Target, the bacterial protein E285: MNGIKALAASLNDLHQQMVLAYTPIVQDIIQSGSQDVQEIEHTLDHLLTCAGHPQGLLLFKSLCRHYYGIDPAAAAQHVHFYREWYEDQESEVRRSG

Starting minibinder: QLSRSERILSILARQVILIASLIAKARSLGLPSAAAVIQTKFNAILSSSAPAATKAKALIKVTKEIEELAEEEEEEEEEEEKKKKN

Backbone model:
Amino acid sequence: MNGIKALAASLNDLHQQMVLAYTPIVQDIIQSGSQDVQEIEHTLDHLLTCAGHPQGLLLFKSLCRHYYGIDPAAAAQHVHFYREWYEDQESEVRRSG
Amino acid sequence: QLSRSERILSILARQVILIASLIAKARSLGLPSAAAVIQTKFNAILSSSAPAATKAKALIKVTKEIEELAEEEEEEEEEEEKKKKN
Repeated sequence: MNGIKALAASLNDLHQQMVLAYTPIVQDIIQSGSQDVQEIEHTLDHLLTCAGHPQGLLLFKSLCRHYYGIDPAAAAQHVHFYREWYEDQESEVRRSG
Repeated sequence: QLSRSERILSILARQVILIASLIAKARSLGLPSAAAVIQTKFNAILSSSAPAATKAKALIKVTKEIEELAEEEEEEEEEEEKKKKN
């Protein structure tokens, strides 16, 4: 029988676990003014997998803004990856078409 | 400096873990039909010859479909409750 609502709740819980884990990491990077490119890029790559969840997207955007002050071209590449994974179906079809 | 290919593989690996975890949760909640449907989609995506980027997008779409179906079911239940007077 079917528990589509239970599946959606489970998915939300999995995304929230990722958000909880990364919130203090992102806050520490931004508040310290960190320029540790390896850590920033690693964190952005992980956040991308929960960026379909609203709180994950907020963390992703915040860290991209910080990274833009360090390497704007690299930060833009991460934003373009987000769009490719999450926004591409309707927008890309219209632009390609 | 990570290559585009390395980022795509990292995204795919993490989506594989997410969907595998969701299937396990569905089974532990006593939802074998839902678990089987997702397992079938998961296996078909992974066994295909599609590029890693295509597989990652397909796994992300599975999660969006679950959310959309749950929202549709909630809307239908609210409409049925309002119409019980008839």

The site is mostly helical. The binder's first and third helices cover the target's Ile4, Leu7, Leu11 and Leu14 and a patch formed by Leu48, Phe81, Trp85 and Tyr86, with salt bridges around the edges. All structures and binding effects here are model predictions, so experiments could show something different. Each mutant is compared with the parent sequence, the best design up to that point.

## Position 4

Tighter or looser binding after p.Arg4Leu?

Prediction: Looser. In the binder's first helix, arginine rests against the target's Phe81 and pairs with its Glu84. Leucine keeps Phe81 and adds Gln77, but cannot form the salt bridge, which probably explains the loss.

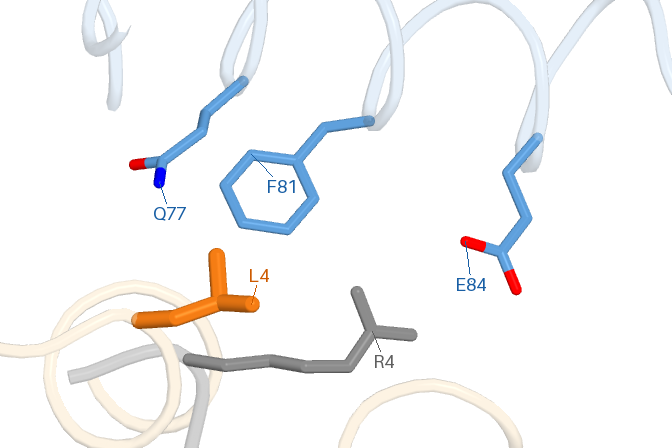
The p.Arg4Leu substitution near target Gln77, Phe81 and Glu84, with the old side chain gray, the new one orange and target residues blue. Here and below, any dashes link polar atoms that lie close in one sampled model; the text goes by what most predictions agree on, which may be fewer bonds.

## Position 11

Does the p.Ile11Met variant lose affinity for the target?

Prediction: No, it gains a great deal. Methionine keeps this first-helix position's contacts with the target's Leu48 and Trp85 and also reaches Thr49. Its longer, flexible chain plausibly fills the space better than branched isoleucine. This mutant becomes the parent sequence.

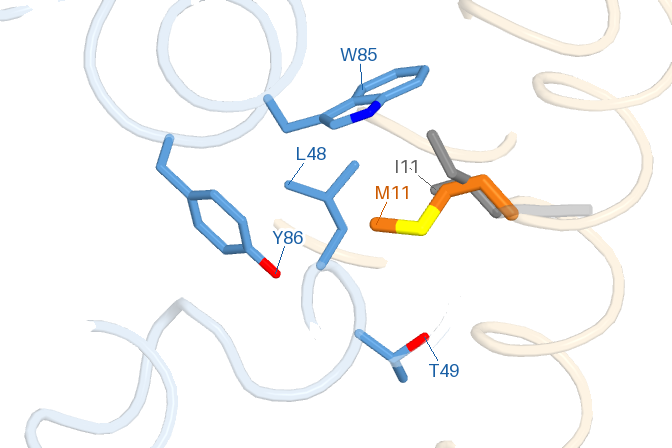
The p.Ile11Met substitution with target Leu48, Thr49, Trp85 and Tyr86.

## Position 15

Would you expect p.Gln15Phe to loosen this binder's hold on the target?

Prediction: Yes, it loosens sharply. The first-helix glutamine only grazes the target's Thr49 and Tyr86. Phenylalanine presses against Thr49 and Trp85, while binder Lys57 loses its hydrogen bond to the target's Glu84 backbone. The ring may crowd this patch.

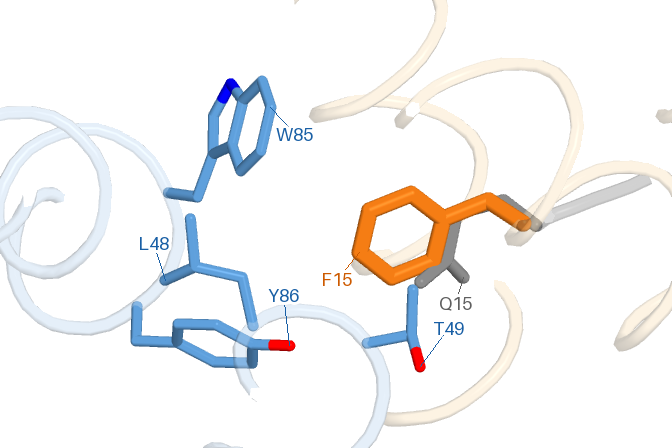
The p.Gln15Phe substitution with target Leu48, Thr49, Trp85 and Tyr86.

## Positions 34 and 73

Is p.Ala34Val with p.Glu73Phe harmful or helpful to the complex?

Prediction: Very harmful. Position 34, in the second helix, trades the target's Leu7 for Ile4. Position 73, in the third, trades Lys5 for Met1. Binder Ile66 and Ala70 both lose target Ile4, suggesting disturbed packing, though neither substitution can be singled out.

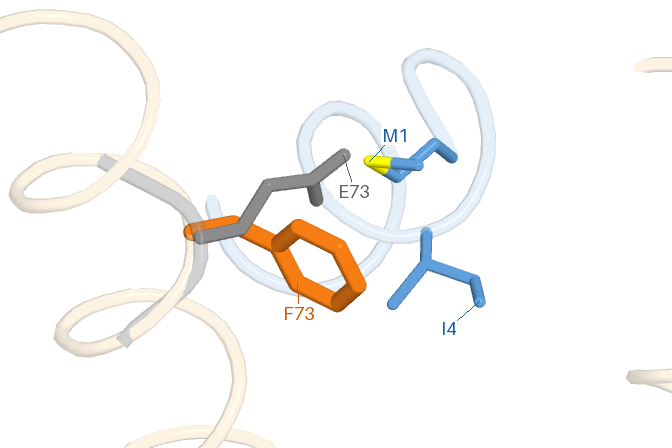
The p.Glu73Phe substitution with target Met1 and Ile4, the old binder overlaid on the new pose.

## Position 56

Tighter or looser binding after p.Ala56Ile?

Prediction: Much looser. Either side chain touches the target's Trp85 from the third helix, but with isoleucine, binder Arg7 loses target His78 and Phe81. The extra bulk may wedge the surfaces apart.

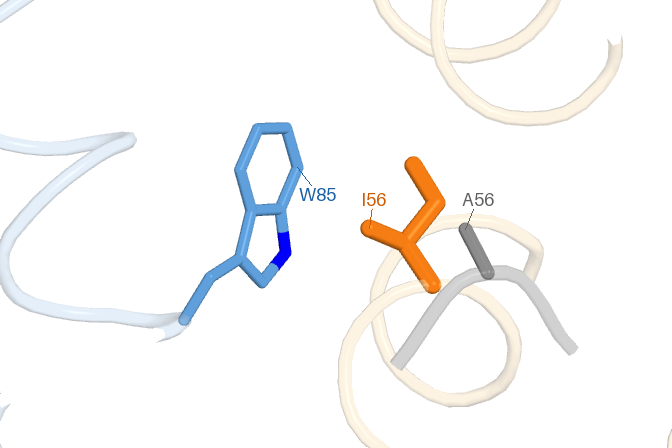
The p.Ala56Ile substitution beside target Trp85.

## Positions 69 and 77

Does the variant with p.Leu69Val and p.Glu77Phe lose affinity?

Prediction: Yes, affinity is lost. Late in the third helix, valine still meets the target's Ile4, as leucine does. Phenylalanine gives up glutamate's salt bridge to target Lys5 and finds no lasting partner. That bridge is a plausible cause, but neither substitution is tested alone.

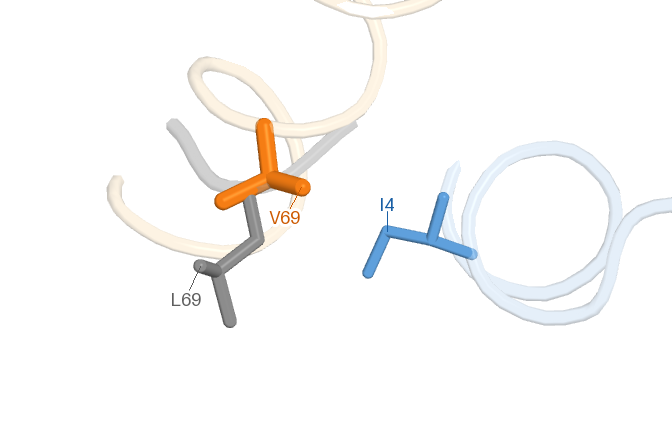
The p.Leu69Val substitution beside target Ile4.

## Position 60

Would you expect p.Ile60Val to loosen the binder's hold?

Prediction: No, the hold is about the same. The shorter third-helix side chain keeps the target's Tyr86 but loses Trp85. Binder Ala53 now touches that tryptophan, perhaps compensating. The parent sequence keeps isoleucine.

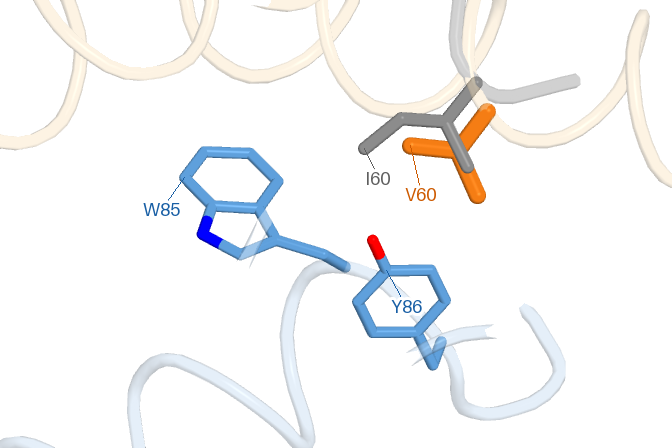
The p.Ile60Val substitution with target Trp85 and Tyr86.

## Positions 7 and 77

Is p.Arg7Ile with p.Glu77Lys harmful or helpful?

Prediction: Harmful. Isoleucine in the first helix adds contact with the target's Trp85, but forfeits arginine's salt bridge to Asp45 and hydrogen bond to His78. Lysine replaces the acid that pairs with target Lys5. Either lost charge pair could matter.

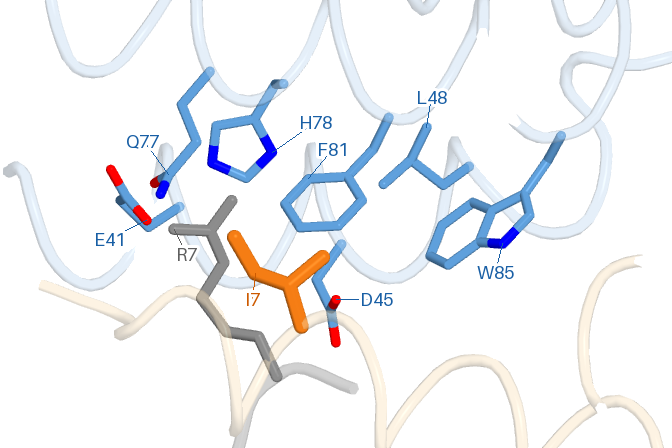
The p.Arg7Ile substitution with target residues including Asp45, His78, Phe81 and Trp85.

## Positions 56 and 77

Tighter or looser binding after p.Ala56Ile with p.Glu77Asp?

Prediction: Much looser. Aspartate preserves the salt bridge to the target's Lys5, and isoleucine still touches Trp85. Binder Arg7 again loses target His78 and Phe81. Since p.Ala56Ile alone behaves similarly, it is the likely cause.

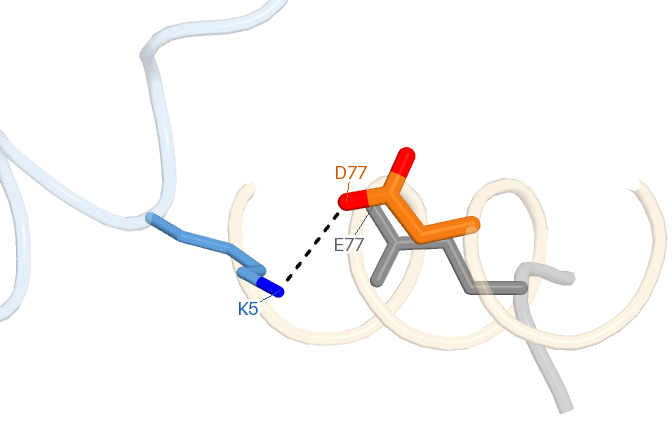
The p.Glu77Asp substitution beside target Lys5.

## Position 58

Does the p.Ala58Arg variant lose affinity?

Prediction: No, affinity is roughly preserved. Neither alanine nor arginine at this third-helix position makes a lasting target contact. The parent sequence stays as it is.

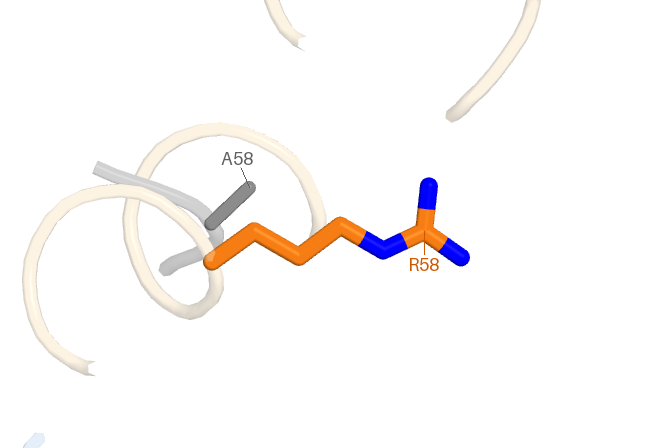
The p.Ala58Arg substitution, with no target residue near enough to draw.

## Positions 66 and 73

Would you expect p.Ile66Glu with p.Glu73Gln to loosen the hold?

Prediction: Yes, greatly, and the binder shifts. Third-helix Ile66 lies against the target's Ile4, Leu7 and Ala8, whereas glutamate moves to Leu11 and Asn12 and hydrogen-bonds to His15. Position 73 leaves target Ile4 and Lys5. A charge probably suits that hydrophobic patch poorly, though both substitutions may contribute.

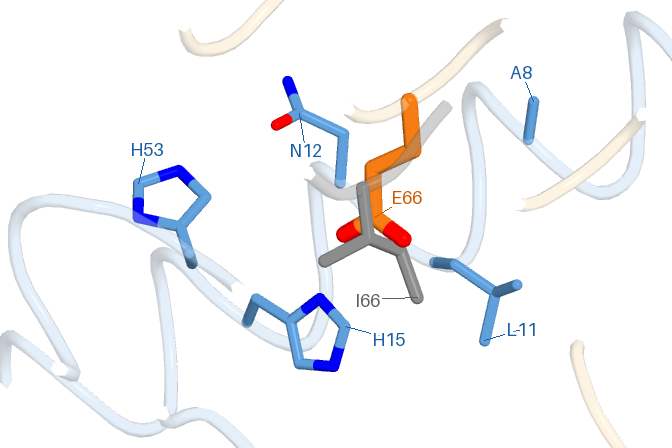
The p.Ile66Glu substitution near target Ala8, Leu11, Asn12 and His15, the old binder overlaid on the new pose.

## Positions 73 and 77

Is p.Glu73Tyr with p.Glu77Asn harmful or helpful?

Prediction: Harmful. Tyrosine leaves the target's Ile4 for Met1 and Asn2, while still touching Lys5. Asparagine merely brushes Lys5, without a salt bridge. Removing both acids beside this lysine likely weakens the attraction.

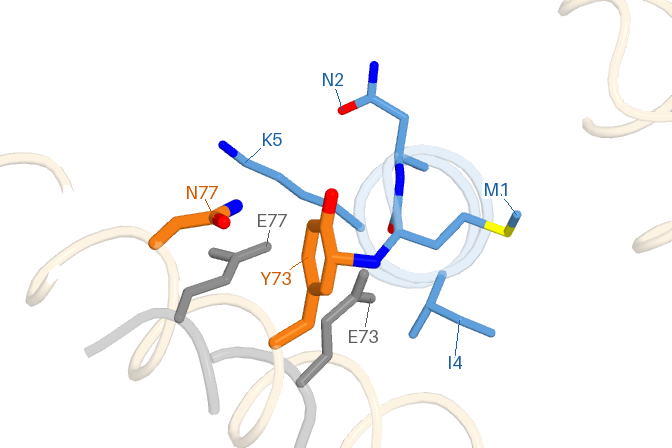
The p.Glu73Tyr and p.Glu77Asn substitutions with target Met1, Asn2, Ile4 and Lys5.

## Positions 18 and 70

Tighter or looser binding after p.Leu18Ile with p.Ala70Gly?

Prediction: Looser. In the first helix, isoleucine keeps the target's Leu14 but loses Leu11. In the third, glycine hardly reaches target Ile4 and Lys5, which alanine contacts. Glycine also tends to destabilize helices, but the two effects cannot be separated.

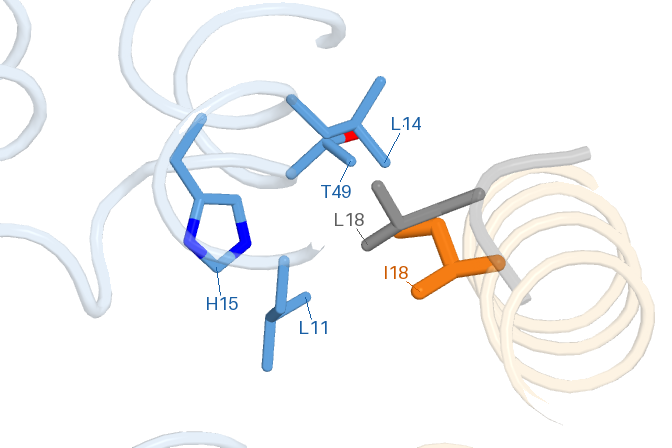
The p.Leu18Ile substitution with target Leu11, Leu14, His15 and Thr49.

## Positions 58 and 63

Does the variant with p.Ala58Arg and p.Thr63Gln lose affinity?

Prediction: No, it gains affinity. Third-helix glutamine keeps threonine's contact with the target's Leu11 and is long enough to hydrogen-bond to His15. Binder Gln15 also gains a hydrogen bond to the target's Thr49 backbone, although binder Leu18 loses target Leu11 and Leu14. Arg58 has no lasting partner and is neutral alone, so p.Thr63Gln probably drives the gain. Both substitutions enter the parent sequence.

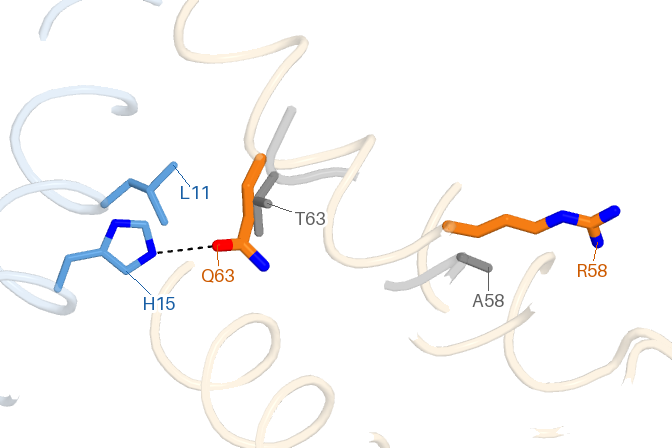
The p.Thr63Gln and p.Ala58Arg substitutions, with target Leu11 and His15.

## Position 22

Would you expect p.Leu22Met to loosen the hold?

Prediction: Yes, it loosens. This first-helix leucine nestles among the target's Leu7, Ser10, Leu11 and Leu14. Methionine misses Leu14, and binder Lys25 loses its salt bridge to target Asp13. Leucine's branched tip seems to fit better.

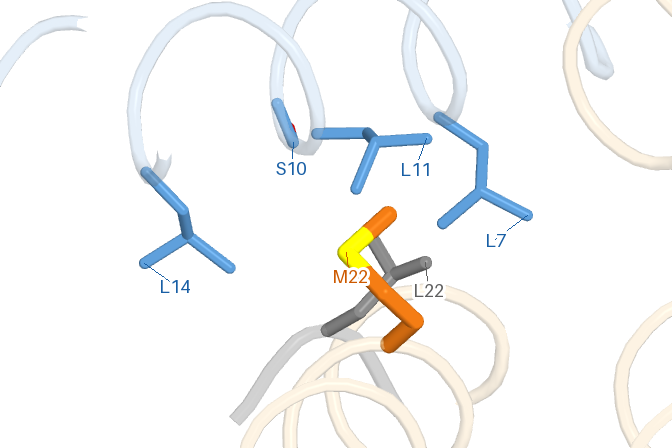
The p.Leu22Met substitution with target Leu7, Ser10, Leu11 and Leu14.

## Positions 7 and 67

Is p.Arg7Glu with p.Glu67Tyr harmful or helpful?

Prediction: Very harmful, and the binder shifts. Arginine's salt bridges to the target's Glu41 and Asp45 give way to an acid close to Asp45. Third-helix tyrosine extends beyond target Leu11 to hydrogen-bond with His15 and the Asn12 backbone, yet binder Met11 loses target Leu48. Charge repulsion is a likely factor, though tyrosine's own effect is unknown.

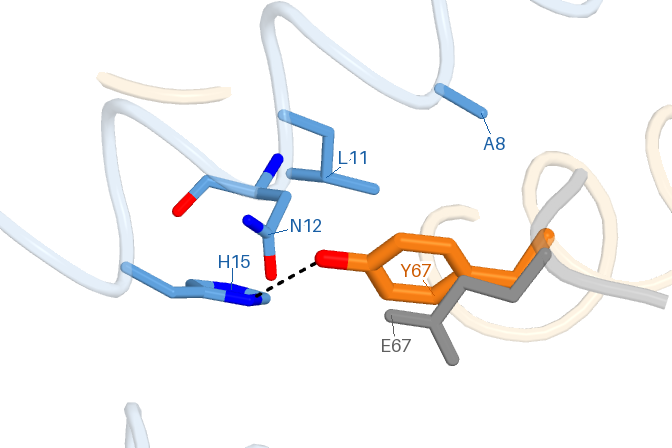
The p.Glu67Tyr substitution with target Ala8, Leu11, Asn12 and His15.

## What this target favors

The best design carries p.Ile11Met, p.Ala58Arg and p.Thr63Gln, and is predicted to bind far better than the starting minibinder.

Final sequence: QLSRSERILSMLARQVILIASLIAKARSLGLPSAAAVIQTKFNAILSSSAPAATKAKRLIKVQKEIEELAEEEEEEEEEEEKKKKN

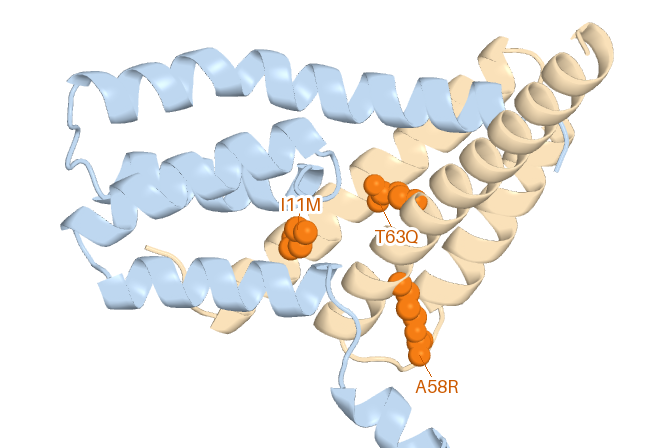
The final complex, with the target pale blue, the binder pale orange and side chains that differ from the start as orange spheres.

The predictions favor close hydrophobic fit in two regions. Around the target's Leu48 and Trp85, they prefer flexible methionine at binder position 11 and small alanine at 56, with isoleucine or valine at 60. Along the target's first helix, they favor leucine at 22 and, less certainly, isoleucine at 66 and alanine at 70. Glutamine at 63 appears to add a useful hydrogen bond to target His15.

At the edges, they favor complementary charges: binder Arg4 facing target Glu84, Arg7 facing Glu41 and Asp45, and Glu77 facing Lys5. The evidence for positions 7 and 77 comes only from paired substitutions.

The changes to avoid, by these predictions, are bulky hydrophobic side chains at binder positions 15 and 56, lost salt bridges, and probably acids at 7 or 66. Extra contacts alone do not ensure tighter predicted binding, since a larger side chain can gain a neighbor while others lose theirs.